Student: The site on this bacterial S-adenosylmethionine decarboxylase is largely β-sheet, with aromatic and aliphatic side chains lying among polar and charged ones. How can a small helical binder cover the greasy parts without stranding a charge?

Tutor: We can follow that through a 70-residue minibinder. The structures and outcomes here are computed with a model, so they are plausible but untested.

Student: Here is the target: MKITTVSFLFSEGEHDLLNDKQAVHDLLHDIVKVANLTPLDYSVHAFEPQGLSATLILSESHIALHTWPEDGTGYVLLSSCMQPDENFIPAASDLIQKAFRASVNTAKELV

And here is the starting binder: SDEEEEEIRETMQSLLERMEETDDEEEAEEIFEEALQLLSEVLSNPDLPQEFRAEIREQFLQIMEAYEAQ

A model of the two together, with the target as the first chain:
């Protein structure tokens, strides 16, 4: 089974949104919905003094998010058994930008 | 385990050194992607102690700073 990984690097995000557990939770579930994948288990960890790491486990896949509110940056990584279609990357990028008021600087499939 | 943690520390340090030494933009991007994948595996692994995961997150920031300096 082939695993395809897609990464998104974003910047200029709002500090409070990047440290907001509900915003992160909702974003990950929205991305998974766009990918037409089924969420199984969600976890989040808050670092001191700030920053979140969240994982949403999917059937044979996962999506992870990490934020650095002090820099306005973050990263989303989706590892999945399906190939991303041409609409997924723009749609997920829009969701990230909306959720954090951020700019997605890099969005690409990793080899 | 302590051995697994030390291997991860050594890998992250090696990636930082490679990032600081490279002047090839394509290689720098490849190094950054490797570091980010390792970070994601570490941060998502509940069997690793939270203090260690926080430590690796801090190491990654050094790599990110070096990458941005490219």
């Amino acid at each position: 089974m082939k695993i395809t990984t897609v990464s998104f690097l974003f910047s200029e995000g709002e500090h409070d949104l990047l440290n907001d557990k509900q915003a992160v939770h909702d974003l990950l579930h929205d991305i998974v919905k766009v990918a037409n994948l089924t969420p199984l288990d969600y976890s989040v960890h808050a670092f001191e003094p700030q920053g979140l790491s969240a994982t949403l486990i999917l059937s044979e896949s996962h999506i992870a998010l990490h934020t650095w509110p002090e820099d306005g940056t973050g990263y989303v990584l989706l590892s999945s058994c399906m190939q991303p279609d041409e609409n997924f990357i723009p749609a997920a990028s829009d969701l990230i930008q909306k959720a954090f008021r951020a700019s997605v600087n890099t969005a690409k499939e990793l080899v | 385990s302590d051995e697994e943690e030390e291997e991860i520390r050594e890998t992250m340090q090696s990636l930082l050194e490679r990032m600081e030494e490279t002047d090839d933009e394509e290689e720098a991007e490849e190094i950054f992607e490797e570091a980010l994948q390792l970070l994601s595996e570490v941060l998502s692994n509940p069997d690793l102690p939270q203090e260690f995961r926080a430590e690796i997150r801090e190491q990654f920031l050094q790599i990110m700073e070096a990458y941005e300096a490219q």

The first variant is E29→S, in the binder's second helix. What happens?

Tutor: Predicted binding is about the same, so the start remains our working design. The model cannot place either version reliably on the target, which leaves no contacts to interpret.

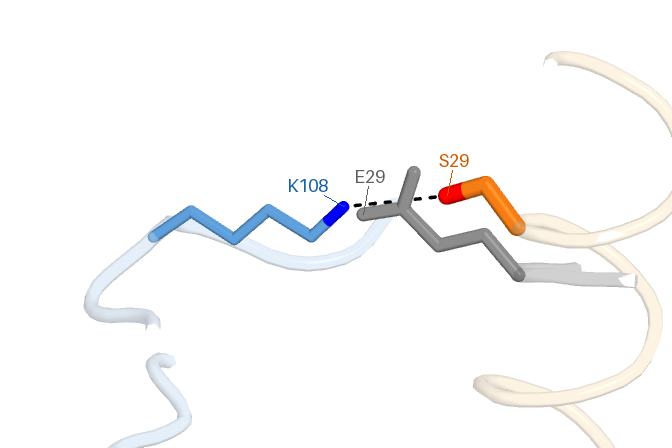
Binder mutation E29→S near target K108, with the old side chain gray, the new one orange and target residues blue. Here and below, any dashes link polar atoms that lie close in one sampled model; the discussion ignores those that don't recur across predictions.

Student: What about R57→M, in the third helix?

Tutor: Predicted affinity decreases, and arginine stays. Methionine removes a positive charge, but with both poses uncertain I cannot point to a lost partner.

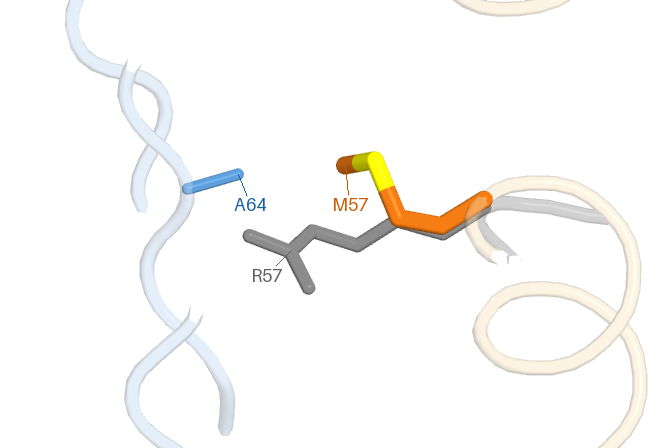
R57→M near target A64, with the old binder laid onto the new pose.

Student: And L61→K/E65→K, on that same helix?

Tutor: The pair is predicted to boost binding and enters the working design, which now has a credible pose. K61 lies against target W68 and forms salt bridges with target E70 and D71, while K65 also pairs with D71. Lysine plausibly suits this acidic edge, offering a greasy stem for the ring and a positive tip for the acids. The two mutations arrive together, so neither gets sole credit.

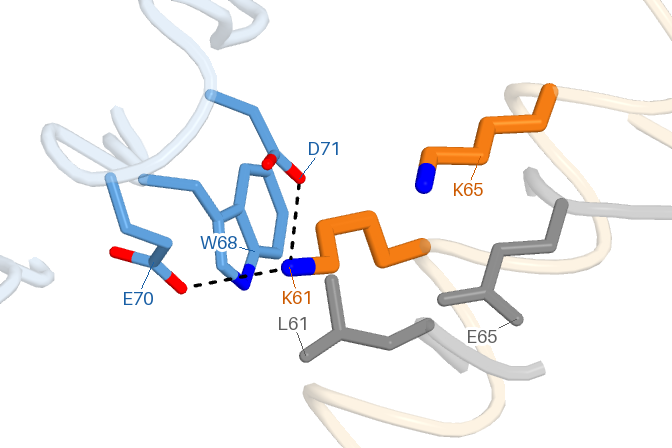
L61→K/E65→K with target W68, E70 and D71.

Student: What does E29→D do?

Tutor: Predicted binding is stronger, and we keep it. Glutamate rests against target K108 and pairs with its charge. Aspartate preserves that salt bridge and touches target V111, so the shorter acid may fit this spot more snugly.

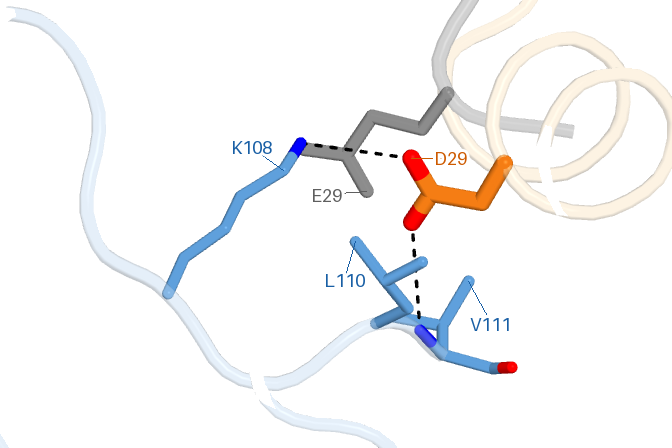
E29→D with target K108, L110 and V111.

Student: Next is E26→M/K65→L, trading two charges for hydrophobic groups.

Tutor: The calculation shows little difference, and neither is adopted. Position 26 loses its contact with target V111, and position 65 its salt bridge to target D71. Binder E58 gains a hydrogen bond to target W68, so either that compensates or the lost contacts matter little.

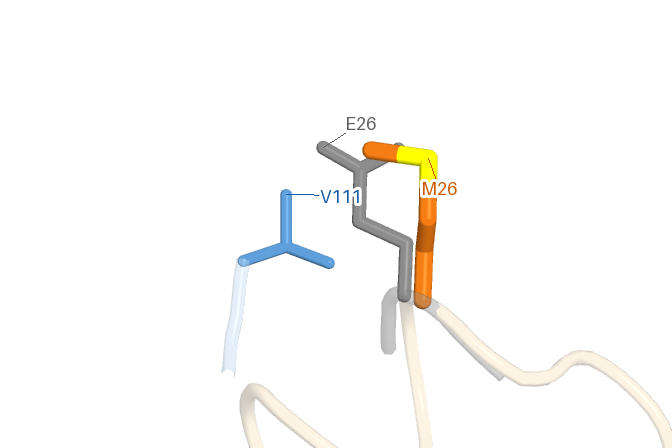
E26→M with target V111.

Student: How about M64→R, in the third helix?

Tutor: Predicted affinity increases sharply, and R64 joins the working design. Methionine rests on target L9, W68 and Y75. Arginine instead lies against target T73 and hydrogen-bonds to the backbone of target F10 and G74. Backbone carbonyls are good partners for its guanidinium group, which probably anchors the helix. The whole pose also shifts: binder E33 pairs with target K108, binder Q37 meets target L110, and binder L39 moves from target H66 to W68.

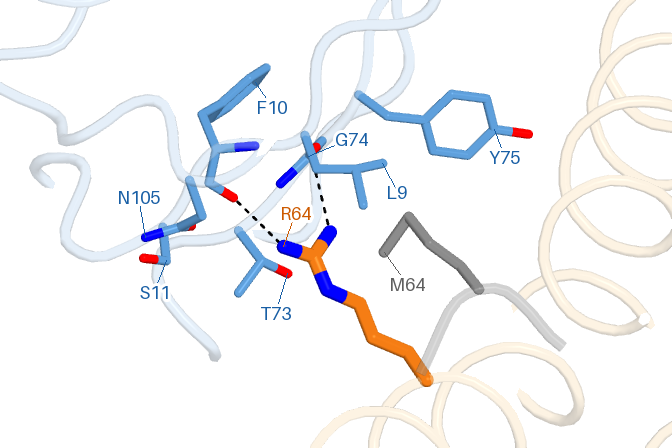
M64→R with target L9, F10, T73, G74 and Y75 among the surrounding residues.

Student: What follows from R57→H?

Tutor: Predicted binding is much weaker, so it is dropped. In this pose arginine lies on target F47 and W68, hydrogen-bonds to the T67 backbone and forms a salt bridge with E70. Histidine, shorter and mostly neutral, packs and hydrogen-bonds with target W68 and Y75 but gives up the other partners. Binder Q37, L39 and S44 lose contacts too, so the cost may be spread across the interface.

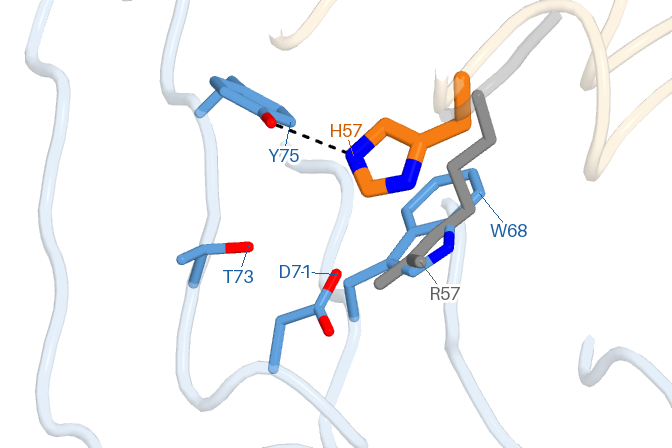
R57→H near target W68, D71, T73 and Y75, with the old binder laid onto the new pose.

Student: And N45→D, in a binder loop?

Tutor: It is disfavored by the calculation, and we leave it behind. Neither side chain holds a lasting contact with the target. Binder R53 loses target F47 and binder R57 loses target E70, which suggests an indirect effect of unclear origin.

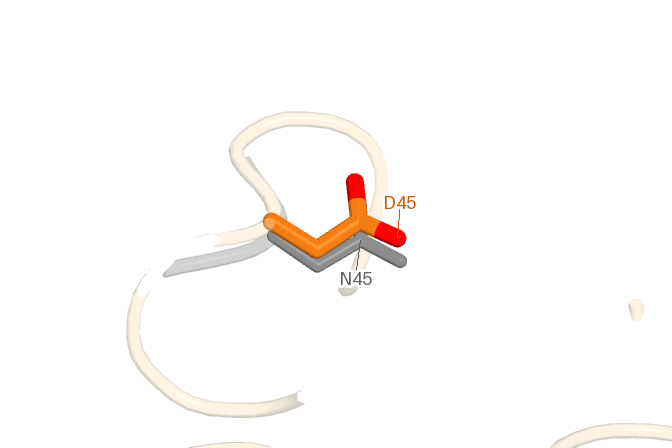
N45→D, with no target residue close enough to be drawn.

Student: What about L36→R, in the second helix?

Tutor: That is predicted to diminish binding greatly. Leucine sits on target L9 and Y75. Arginine keeps Y75 and hydrogen-bonds to target S7, but loses L9, while binder Q37 and S40 lose packing contacts. A long, charged group is probably hard to accommodate on this hydrophobic patch.

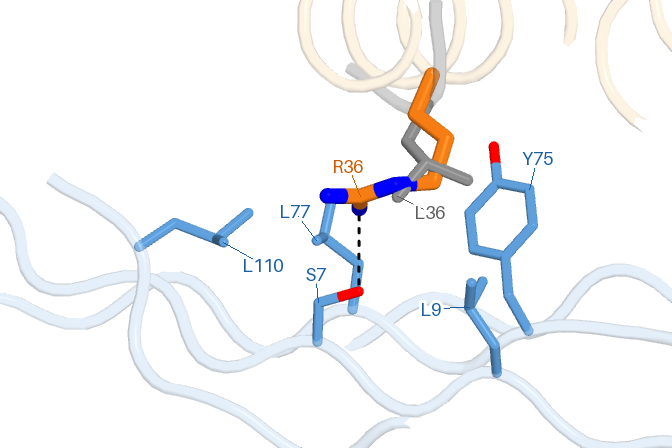
L36→R with target S7, L9, Y75, L77 and L110.

Student: Then L36→S, at the same position?

Tutor: Predicted affinity decreases, though less steeply, and leucine stays. Serine touches and hydrogen-bonds to target Y75 but does not reach L9. The contacts with target K108 and L110 pass from binder E33 and Q37 to E25 and D29. The hydroxyl may not repay the cost of burying a polar group here.

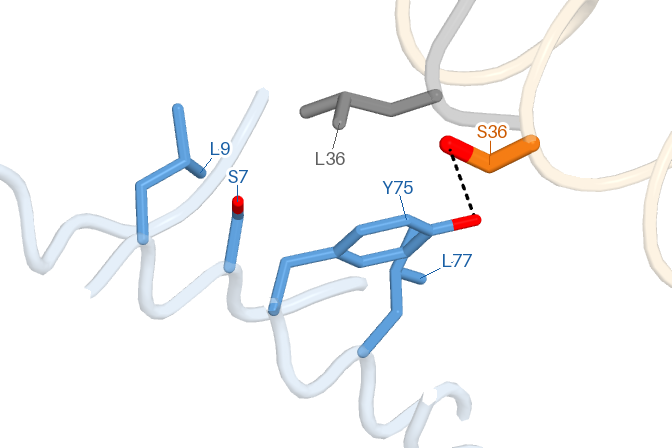
L36→S with target S7, L9, Y75 and L77.

Student: How does R57→Y fare?

Tutor: The calculation strongly disfavors it. Tyrosine retains the packing on target F47 and W68 and the hydrogen bond to the T67 backbone. However, the E70 salt bridge and the backbone hydrogen bond with W68 disappear, and second-helix contacts rearrange. Covering the same rings is apparently not enough in this design.

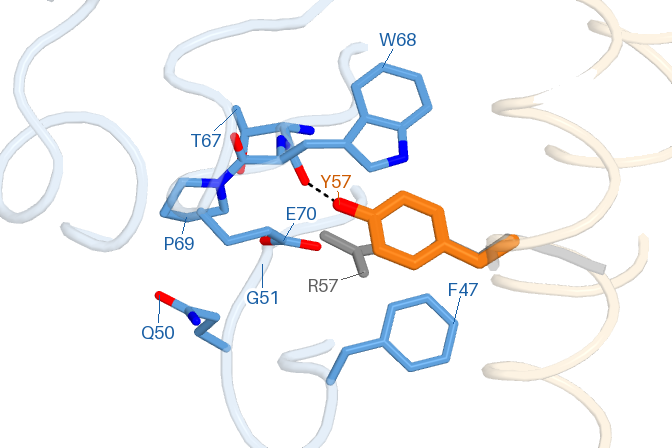
R57→Y with target F47, T67, W68 and E70 among its neighbors.

Student: And R53→Y/R57→L together?

Tutor: Predicted binding is far weaker, so both arginines remain. Y53 touches target F47 just as arginine does. L57 lies against target H66 and W68 but cannot supply arginine's side-chain hydrogen bond or salt bridge. That fits the other losses at 57, although this pair does not separate the two effects.

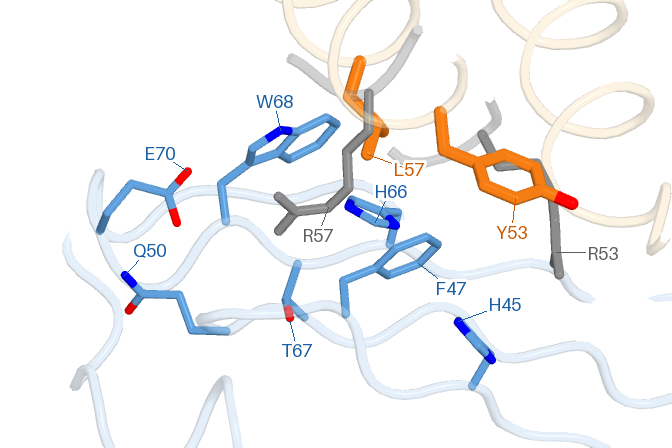
R53→Y/R57→L with nearby target residues including F47, H66, W68 and E70.

Student: What happens with F60→M, in the third helix?

Tutor: The calculation favors it, and the working design takes M60. Both side chains rest on target W68 and Y75, so the flexible methionine may simply fit those rings better than a rigid phenyl group. Binder R64 now reaches target Y75, and binder Y67 reaches target L9. Binder E33 swaps target K108 for a hydrogen bond to S7.

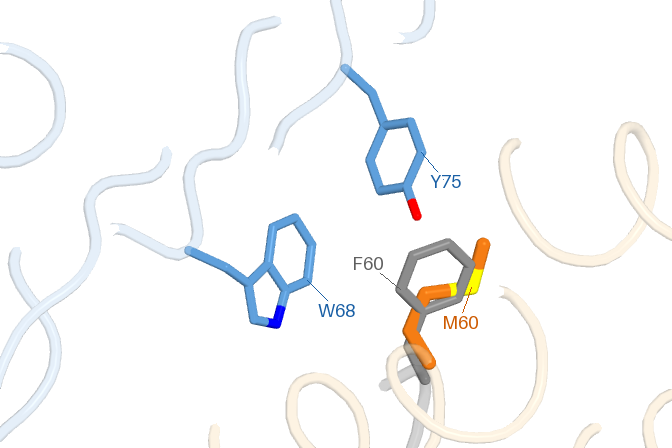
F60→M with target W68 and Y75.

Student: Next comes E58→H, which removes an acid from that helix.

Tutor: Predicted affinity decreases markedly, and E58 stays. It sits close to target E70, a like charge, so you might expect its removal to help. Histidine makes no persistent target contact, while binder K61 gains a salt bridge to target D71 and stops packing on E70. These contacts do not explain so large a loss.

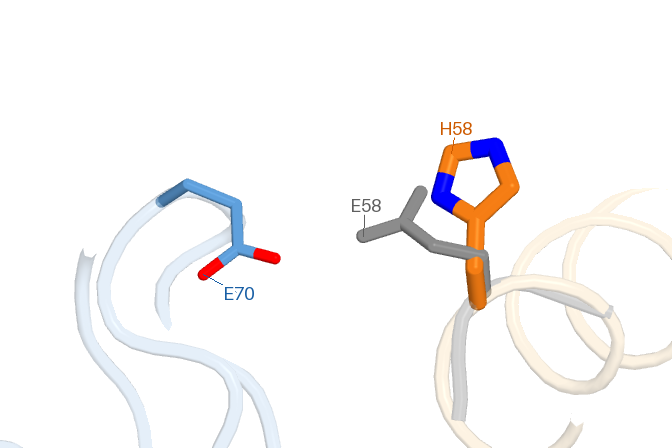
E58→H with target E70.

Student: What about L36→A?

Tutor: Alanine is predicted to boost binding and is carried forward. In the M60 design, leucine contacts target Y75 and L77, whereas alanine touches only Y75. Binder E25 gains target K108, E26 gains V111 and D29 gains L110, although binder L39 leaves target W68 and Y75. A small nonpolar group may let the helix settle differently without burying a hydroxyl or charge. Serine brings similar new contacts, but in the F60 design, so the comparison is imperfect.

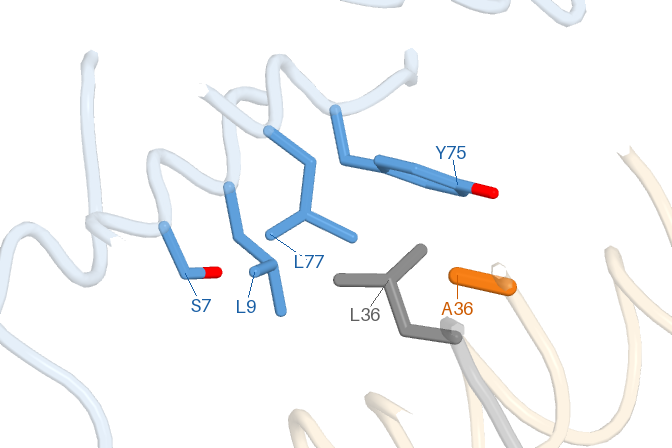
L36→A with target S7, L9, Y75 and L77.

Student: And R57→H again, on this working design?

Tutor: This time predicted binding is essentially unchanged, and arginine is retained. Here it has no salt bridge to target E70. It packs on target F47, G51 and W68, and hydrogen-bonds to S53 and the backbone of L52 and T67. Histidine keeps F47, W68 and T67 and adds hydrogen bonds with W68. The price of a mutation evidently depends on the surrounding pose.

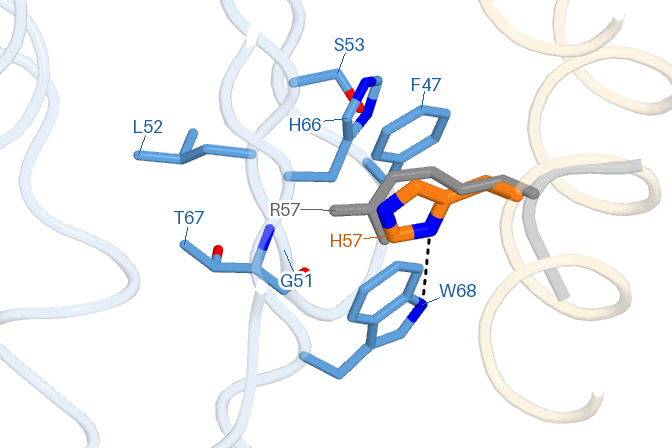
R57→H with target F47, G51, L52, S53, H66, T67 and W68.

Student: What does A54→K do, in the third helix?

Tutor: Predicted affinity holds steady, so alanine stays. Both residues touch target F47, and lysine adds a hydrogen bond to the backbone of target E48. That bond may only offset the cost of restraining a flexible side chain.

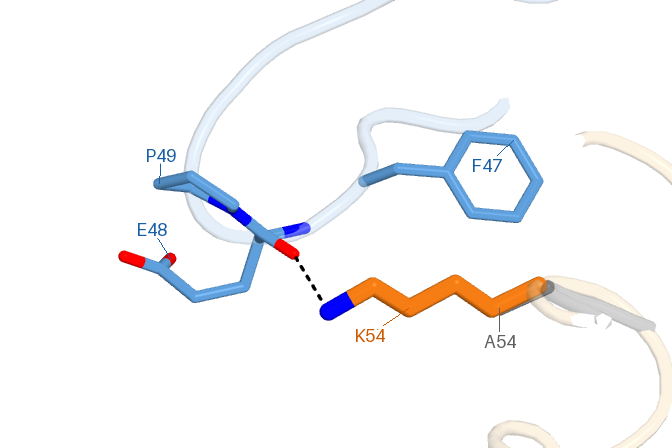
A54→K with target F47, E48 and P49.

Student: And the combination E7→R/A54→K?

Tutor: The calculation again has no real preference, and neither is kept. K54 repeats the same contacts. Position 7, in the first helix, has no stable target partner with either charge.

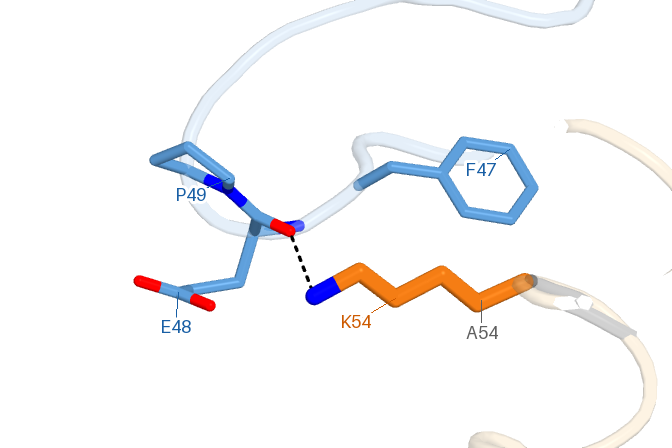
A54→K in the double variant, with target F47, E48 and P49.

Student: What about E68→A, near the binder's C-terminus?

Tutor: Predicted binding stays level, and E68 remains. Glutamate only grazes target L9, S11 and N105, and alanine just brushes L9, so there seems little to lose.

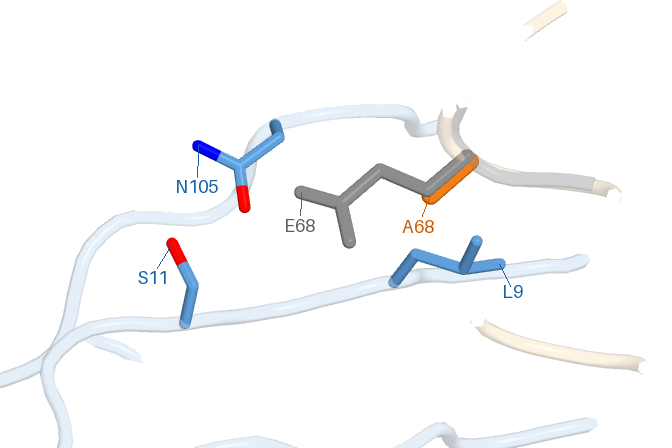
E68→A with target L9, S11 and N105.

Student: Which design comes out best overall?

Tutor: The one carrying E29→D/L36→A/F60→M/L61→K/M64→R/E65→K. Its predicted binding is far stronger than the start's, and its interface is modelled with confidence.

Its sequence is: SDEEEEEIRETMQSLLERMEETDDEEEADEIFEEAAQLLSEVLSNPDLPQEFRAEIREQMKQIRKAYEAQ

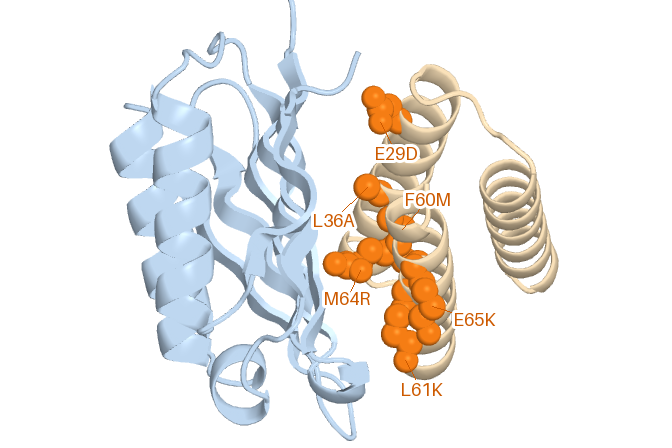
The final complex, with the target pale blue, the binder pale orange and side chains that differ from the start as orange spheres.

Student: So what does this target want from a binder?

Tutor: The predictions favor two helices laid across its hydrophobic patch, with polar anchors around it. On the third helix, they favor arginine at 64 for the backbone of target F10 and G74, and flexible methionine at 60 against target W68 and Y75. Lysine at 61, introduced along with K65, meets target E70 and D71. Arginine is the most dependable choice at 57, beside target F47 and W68, with histidine matching it only in the later pose.

On the second helix, they favor a short acid at 29 for target K108 and a small nonpolar residue at 36 over target Y75. Binder F32 covers target L9, Y75 and L77, though no variant tests it.

They disfavor arginine or serine at 36, tyrosine or methionine at 57, aspartate at 45 and histidine at 58, even though that removes an apparent repulsion. The mutations at 7, 54 and 68 offer no predicted gain.